Reading side-chain swaps in a minibinder against a PglD N-terminal domain protein

The target is a PglD N-terminal domain-containing protein from Eubacteriales, possibly just one domain of it. Its site spans acidic helical residues and loops bearing hydrophobic and basic side chains. The binder has 84 residues in two helices. Every structure and binding outcome here is predicted, not measured.

Target sequence: MNKNLLIVGNGQFAAMAYEVAEHMGCFEKIDFLYDGMQEAVGDLKDMERLSVKYSYGISAVENVQERLDLTRKLEESCYRIPILVHPKSHISKGSSLFKGVIVQSMAVVQGGATLCNNVFVCAGTVVGSNCLVGDCCTLEFNSIVMPNTIIRMGTRISAGTVARGNYIAQNDPNARWTKEHIAQFGREPSFF

Starting binder: MKKLTHEEYKKRFRKIRKYYKKKFIKLYKKMEKVLEKMEESADDDDDQEEFDKAFKEFMKLMRELARLHKEYEKELDKLEEKYD

Backbone model:
Amino acid sequence: MNKNLLIVGNGQFAAMAYEVAEHMGCFEKIDFLYDGMQEAVGDLKDMERLSVKYSYGISAVENVQERLDLTRKLEESCYRIPILVHPKSHISKGSSLFKGVIVQSMAVVQGGATLCNNVFVCAGTVVGSNCLVGDCCTLEFNSIVMPNTIIRMGTRISAGTVARGNYIAQNDPNARWTKEHIAQFGREPSFF
Amino acid sequence: MKKLTHEEYKKRFRKIRKYYKKKFIKLYKKMEKVLEKMEESADDDDDQEEFDKAFKEFMKLMRELARLHKEYEKELDKLEEKYD
Repeated sequence: MNKNLLIVGNGQFAAMAYEVAEHMGCFEKIDFLYDGMQEAVGDLKDMERLSVKYSYGISAVENVQERLDLTRKLEESCYRIPILVHPKSHISKGSSLFKGVIVQSMAVVQGGATLCNNVFVCAGTVVGSNCLVGDCCTLEFNSIVMPNTIIRMGTRISAGTVARGNYIAQNDPNARWTKEHIAQFGREPSFF
Repeated sequence: MKKLTHEEYKKRFRKIRKYYKKKFIKLYKKMEKVLEKMEESADDDDDQEEFDKAFKEFMKLMRELARLHKEYEKELDKLEEKYD
């Protein structure tokens, strides 16, 4: 296994992932992969071929379906999918971060929280105790997820807002799921 | 001890992934059923006790999910030690 990371994406999310990975200081080489990207080391079709040169790969795109598809392709090409955590974030003991999670600086993840696959935690975000954040959620800058909240997969929490999703607590009408939400949450093997 | 080639590594990686994918799918289906119960009881004021029961079961399944994810990553770590 080499220590080379391939960031699959173009644009702001890819740049933010690069910044986190660079500050971690554990990768020898960090390169990009995406179609039509001048700075990239190849196009998406090159992903399998590049797996001999890059042991690690992570999807860093804003679109939820694309993030899921790219993550699946990375695993099918046998890339190890890392967790990227900025050194200036705070991750409490007893929290769980799944593969492909990216945590920017000054973010706080409290004890008992679970961040599922490919969750993007933007700078300054606070994830309260015992939260579940489903696959491919994006917690935008300075957002707050109140304790004991379940956020369905693919949800974007807008910058500077408070997710009051006590979906489990009785008194927040915005915390309720629809049948569509429940059918999507936890159904697909996106964890692979 | 002989190190794995890249092709041998990929073959073993895919085998581990296939094995754990089955386990994740099974757990995911259990979680879907519990989430459905939570939705049903969330709309009825008289079902608070049933909602709390389903919530506790869901949190238990969440801990199982985290444990399964950790087990999968550990198996990949073991494989990586053999790859050069």

Swaps always name binder residues. Each mutant is built on and compared with the reference, the best design so far.

1. Is the binder predicted to bind better or worse after K21W, L65I and E80Y? Result: Worse, apparently. Y80 reaches target Y56 but gives up the glutamate's salt bridge to target R80. I65 keeps target F98 but loses F191, while W21 adds target P189. The new packing may not repay the lost charge pair.

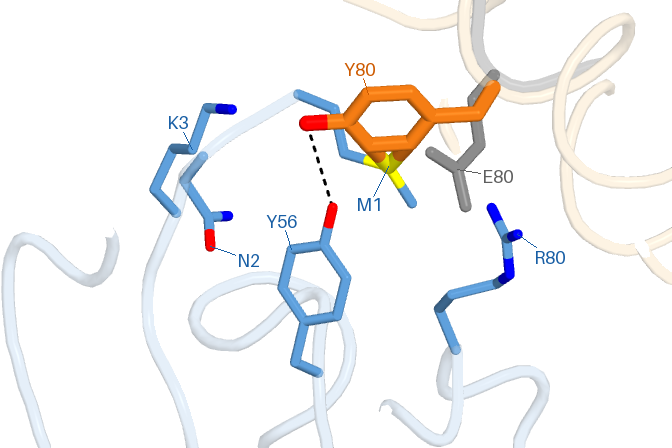
E80Y beside target M1, Y56 and R80, with the old side chain gray, the new one orange and target residues blue. Here and below, any dashes link polar atoms that lie close in one sampled model; only those that persist from model to model count as bonds in the text.

2. Would you keep or drop the Y28I, L65E, D84I mutant? Result: Either way; predicted binding hardly shifts, so the reference stays. I28 retains only target R187, losing the tyrosine's hydrogen bond to the G186 backbone. E65 still meets target F98, and I84 merely grazes the target's N-terminus. Both positions 28 and 65 lose target F191, suggesting those contacts are dispensable.

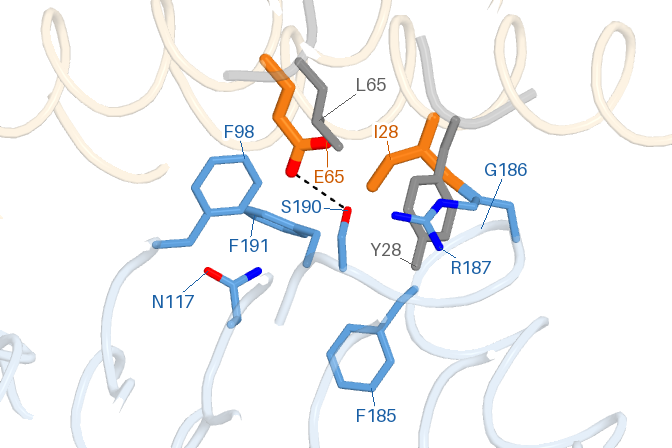
Y28I and L65E near target F98, G186, R187 and F191.

3. Would you expect L35N, E36D and F58H to help the binder engage the target? Result: No, they should hinder it. N35 loses the leucine's packing against target W177 and I182, and H58 keeps target I150 but loses L132. Position 36 makes no lasting contact in either form. Polar side chains probably suit these greasy surfaces poorly.

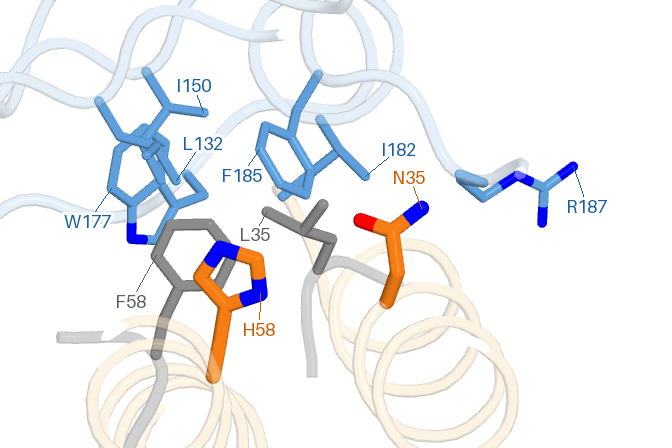
L35N and F58H with target L132, I150, W177 and I182.

4. Would leaving out F13L, M62Q and Y72W mean missing a better binder? Result: No, predicted binding declines. Q62 gains hydrogen bonds to target T114 and nearby backbone, but the smaller L13 loses target Y79, and W72 lacks the hydroxyl that bonded to target E75. The binder shifts, and its R14 loses a salt bridge to target E48. These losses seem to outweigh the new bonds.

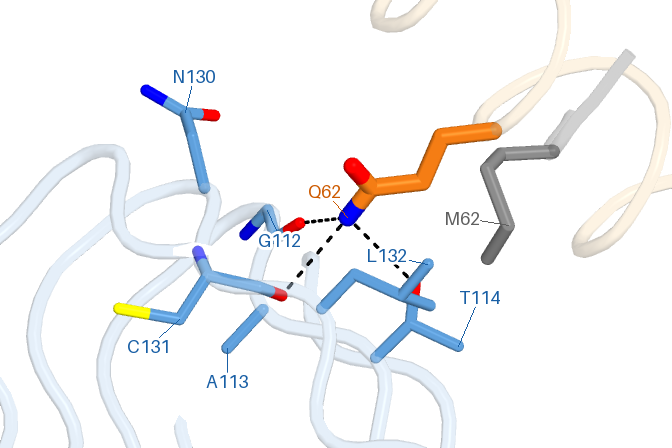
M62Q among target G112, T114, C131 and L132.

5. Do K21W, F58M and H69V make the binder stickier in the model? Result: No, about equally sticky. M58 covers target L132 and I150 as phenylalanine did. V69 keeps target F98 but cannot hydrogen-bond to the K99 backbone, and W21 leaves target F192. The binder moves and picks up target Y167, perhaps compensating.

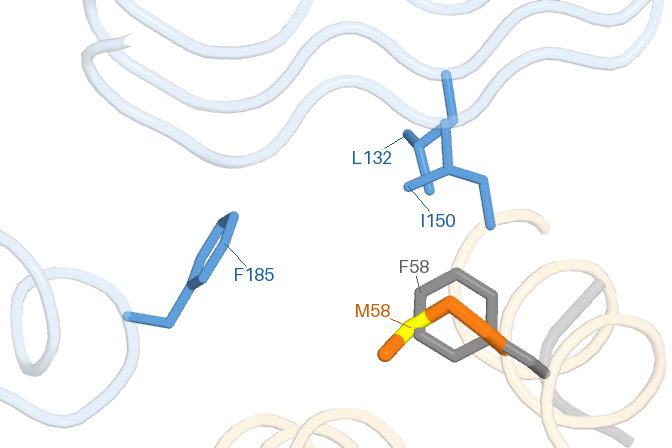
F58M against target L132 and I150.

6. Do Y9F, K29A and E80K together bring a gain of affinity? Result: No, they reduce predicted affinity. F9 still lies against target M1, and position 29 stays off the interface. K80 hydrogen-bonds to target Y56, but replaces the salt bridge to target R80 with a like charge nearby, a plausible cost.

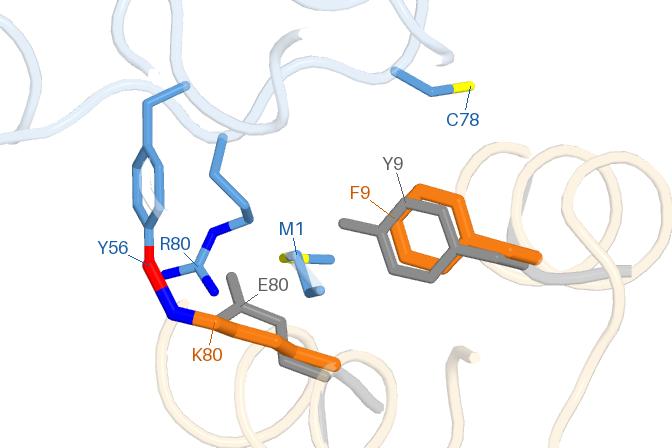
E80K and Y9F around target M1, Y56 and R80.

7. Should binding be better or worse after I25M, E32Y and L65W? Result: Worse, the model suggests. W65 reaches the same target F98 and F191 as leucine, so its bulk adds no partner. M25 trades target P189 for G186 and R187, and Y32 trades target G186 for I182. Binder Y72 also loses its hydrogen bond to target E75, which may contribute.

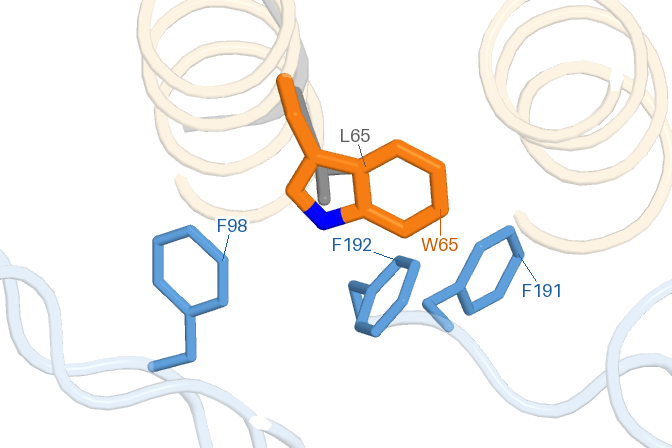
L65W beside target F98, F191 and F192.

8. Would you keep or drop K10R, L65F and D77N? Result: Drop them; predicted binding suffers. R10 preserves the salt bridge to target E48 and adds a hydrogen bond to target S51, while F65 keeps leucine's partners. Neutral N77 holds target R80 by a hydrogen bond instead of a salt bridge, and binder E73 loses its backbone bond there. A looser grip on that arginine is one possible cause.

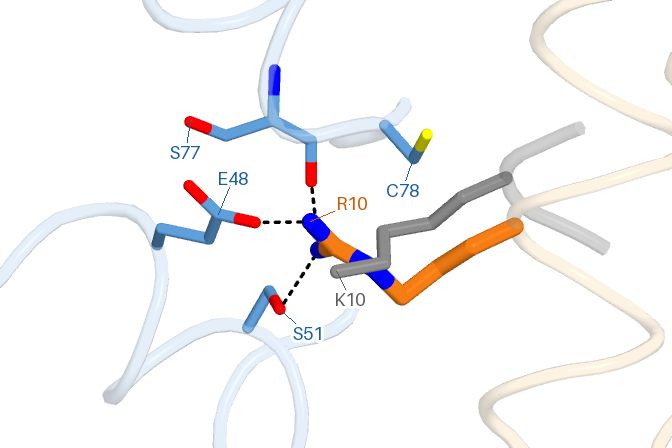
K10R next to target E48, S51 and C78.

9. Would you expect Y9W, F51W and E80Y to aid engagement? Result: No, it should weaken. W9 moves from target M1 to C78, and W51 from target I168 to Y167. Y80 gains target Y56 and N2 but again forfeits target R80. Binder F13 and Y72 lose contacts too, so the larger rings may be displacing their neighbours.

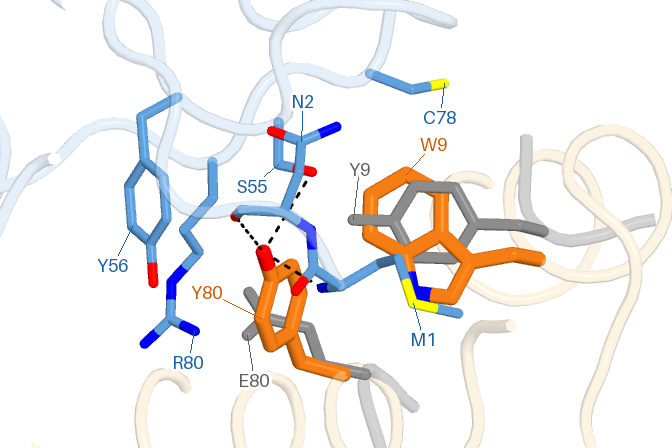
E80Y and Y9W with target M1, N2, Y56, C78 and R80.

10. Would passing over F58L, A66T and E80S mean missing a better binder? Result: Yes; this mutant is predicted to bind better and becomes the reference. S80 replaces the salt bridge to target R80 with a hydrogen bond, and the backbone of binder L76 takes over from E73 in bonding that arginine. The salt bridge at position 80 therefore looks replaceable. T66 keeps target F98, while L58 only brushes target I150. The contacts do not clearly explain the gain.

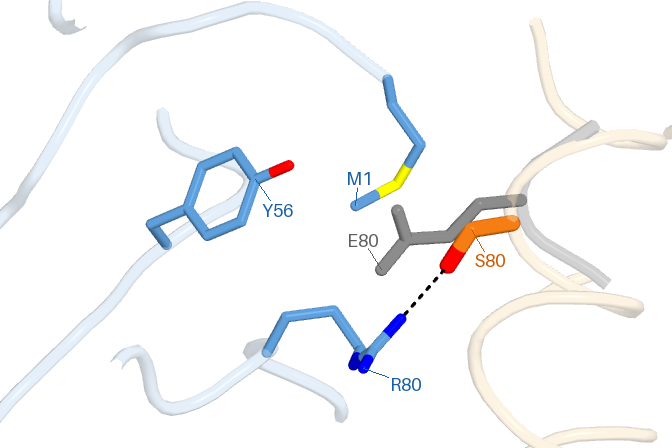
E80S near target M1, Y56 and R80.

11. Do M38I, E39D and F51Y make the binder stickier? Result: Yes, stickier by prediction, and all three swaps join the reference. I38 settles against target I150 and N166, where methionine had only grazed I150. The shorter D39 keeps the previous reference's salt bridge to target R152 and moves its hydrogen bond from target Y167 to N166. Y51 stays on target N166, and binder L58 now packs against target L132 and I150. Together the swaps appear to seat this end more snugly.

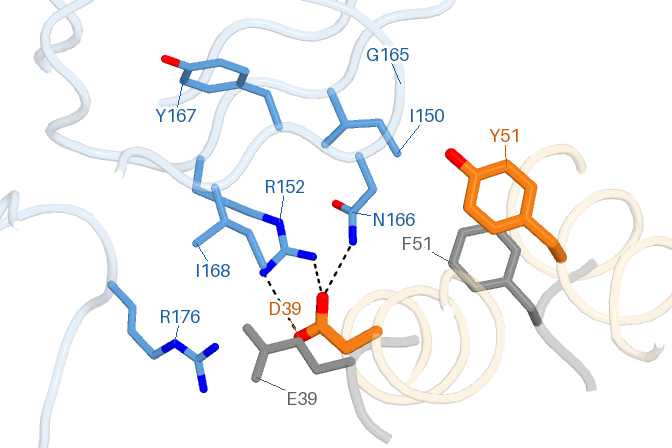
E39D and F51Y among target R152, N166 and Y167.

12. Is F24Y, E73Q, S80K a gain-of-affinity combination? Result: No, predicted affinity falls sharply. Q73 loses the salt bridge to target R80, and K80 puts a positive charge against that arginine in place of serine's hydrogen bond. Y24 reaches target F192, but the binder shifts and its H6 leaves target S51 and V52. Removing an acid while adding a base probably upsets the charge match.

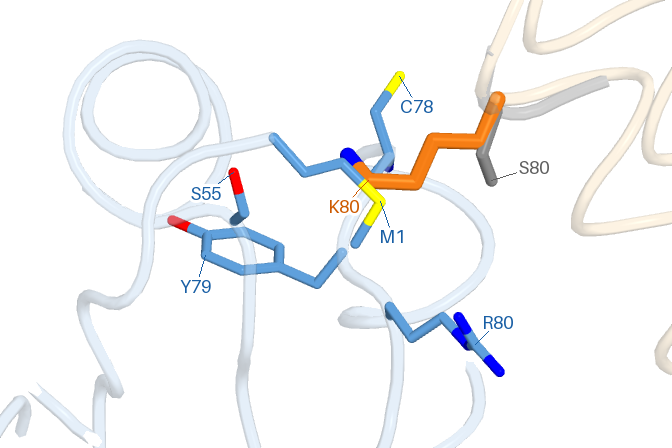
S80K with target M1, C78, Y79 and R80, the old binder overlaid on the new pose.

13. Better or worse binding after F24W, D39A and S80W? Result: Worse, as modelled. A39 loses both the salt bridge to target R152 and the hydrogen bond to target N166. W80 lies against target M1, S55 and R80 without serine's hydrogen bond, and W24 scarcely reaches target K99. Added bulk seems a poor exchange for these polar contacts.

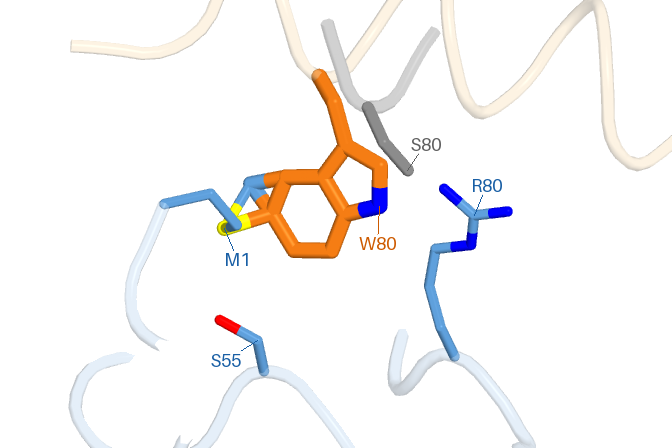
S80W against target M1, S55 and R80.

14. Would you keep or drop I25N, H69Y and Y83H? Result: Either way; computed binding is similar, and the reference stands. Y69 keeps target F98 and K99 and adds a hydrogen bond to the K99 backbone. H83 packs against target M1 as tyrosine did, and position 25 remains marginal. Exchanging these rings seems tolerated.

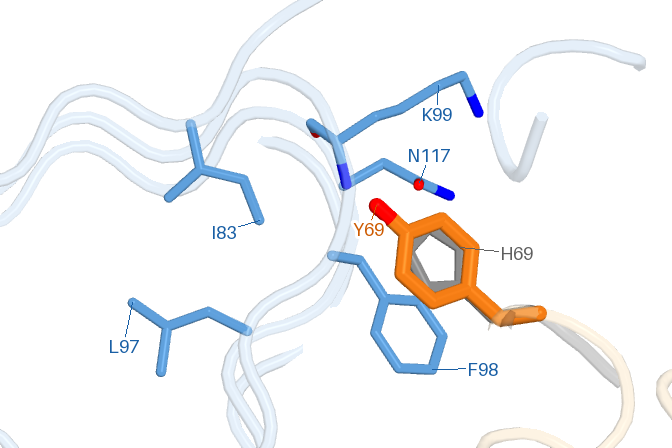
H69Y beside target F98 and K99.

15. Would you expect A42D, H69Y and Y83H to help engagement? Result: No, predicted engagement seems unaffected. Y69 and H83 behave as before, and D42, like alanine, only skims target N166. Binder K21 gains a salt bridge to target E188 without evident benefit.

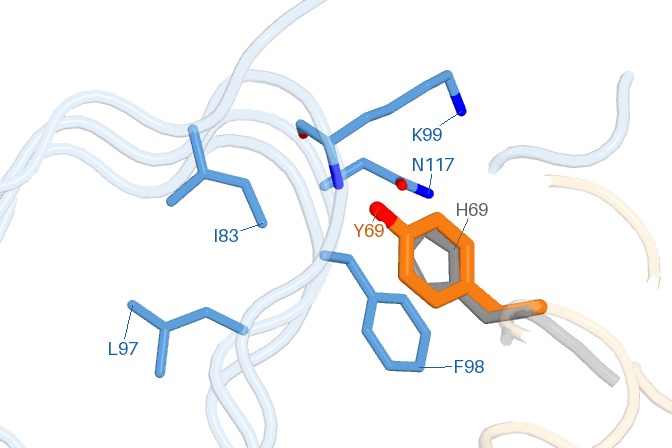
H69Y with target L97, F98, K99 and N117.

The best design overall is mutant 11, carrying M38I, E39D, F51Y, F58L, A66T and E80S. It is predicted to bind better than the start, with a confidently modelled interface.

Final binder: MKKLTHEEYKKRFRKIRKYYKKKFIKLYKKMEKVLEKIDESADDDDDQEEYDKAFKELMKLMRELTRLHKEYEKELDKLSEKYD

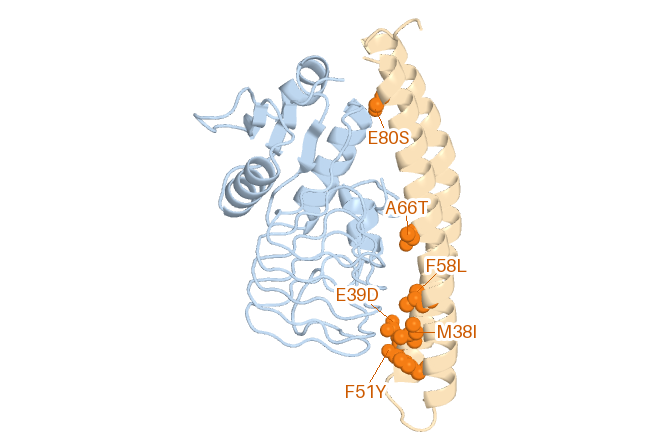
The final complex, with the target pale blue, the binder pale orange and side chains changed from the start as orange spheres.

Since swaps came in groups, what this target wants is inferred from patterns. The predictions favor complementary charges: binder K10 and R14 at target E48, binder R17 at target E75, binder E73 and D77 at target R80, and binder D39 at target R152. They also favor keeping binder F13 against target C78 and Y79, and the hydroxyl of binder Y72 toward target E75.

Binder I38, F55, L58 and M62 supply hydrophobic packing along target I150 and L132, with binder Y51 against target N166. Leucine at binder position 65, threonine at 66 and histidine or tyrosine at 69 suit target F98. At binder position 80, the predictions favor a small hydrogen-bonding residue such as serine.

Avoid lysine or large rings at position 80, aromatics at 65, making 35 and 58 polar together, and neutralizing the acids at 39, 73 or 77. Each appears only in mutants predicted to bind worse.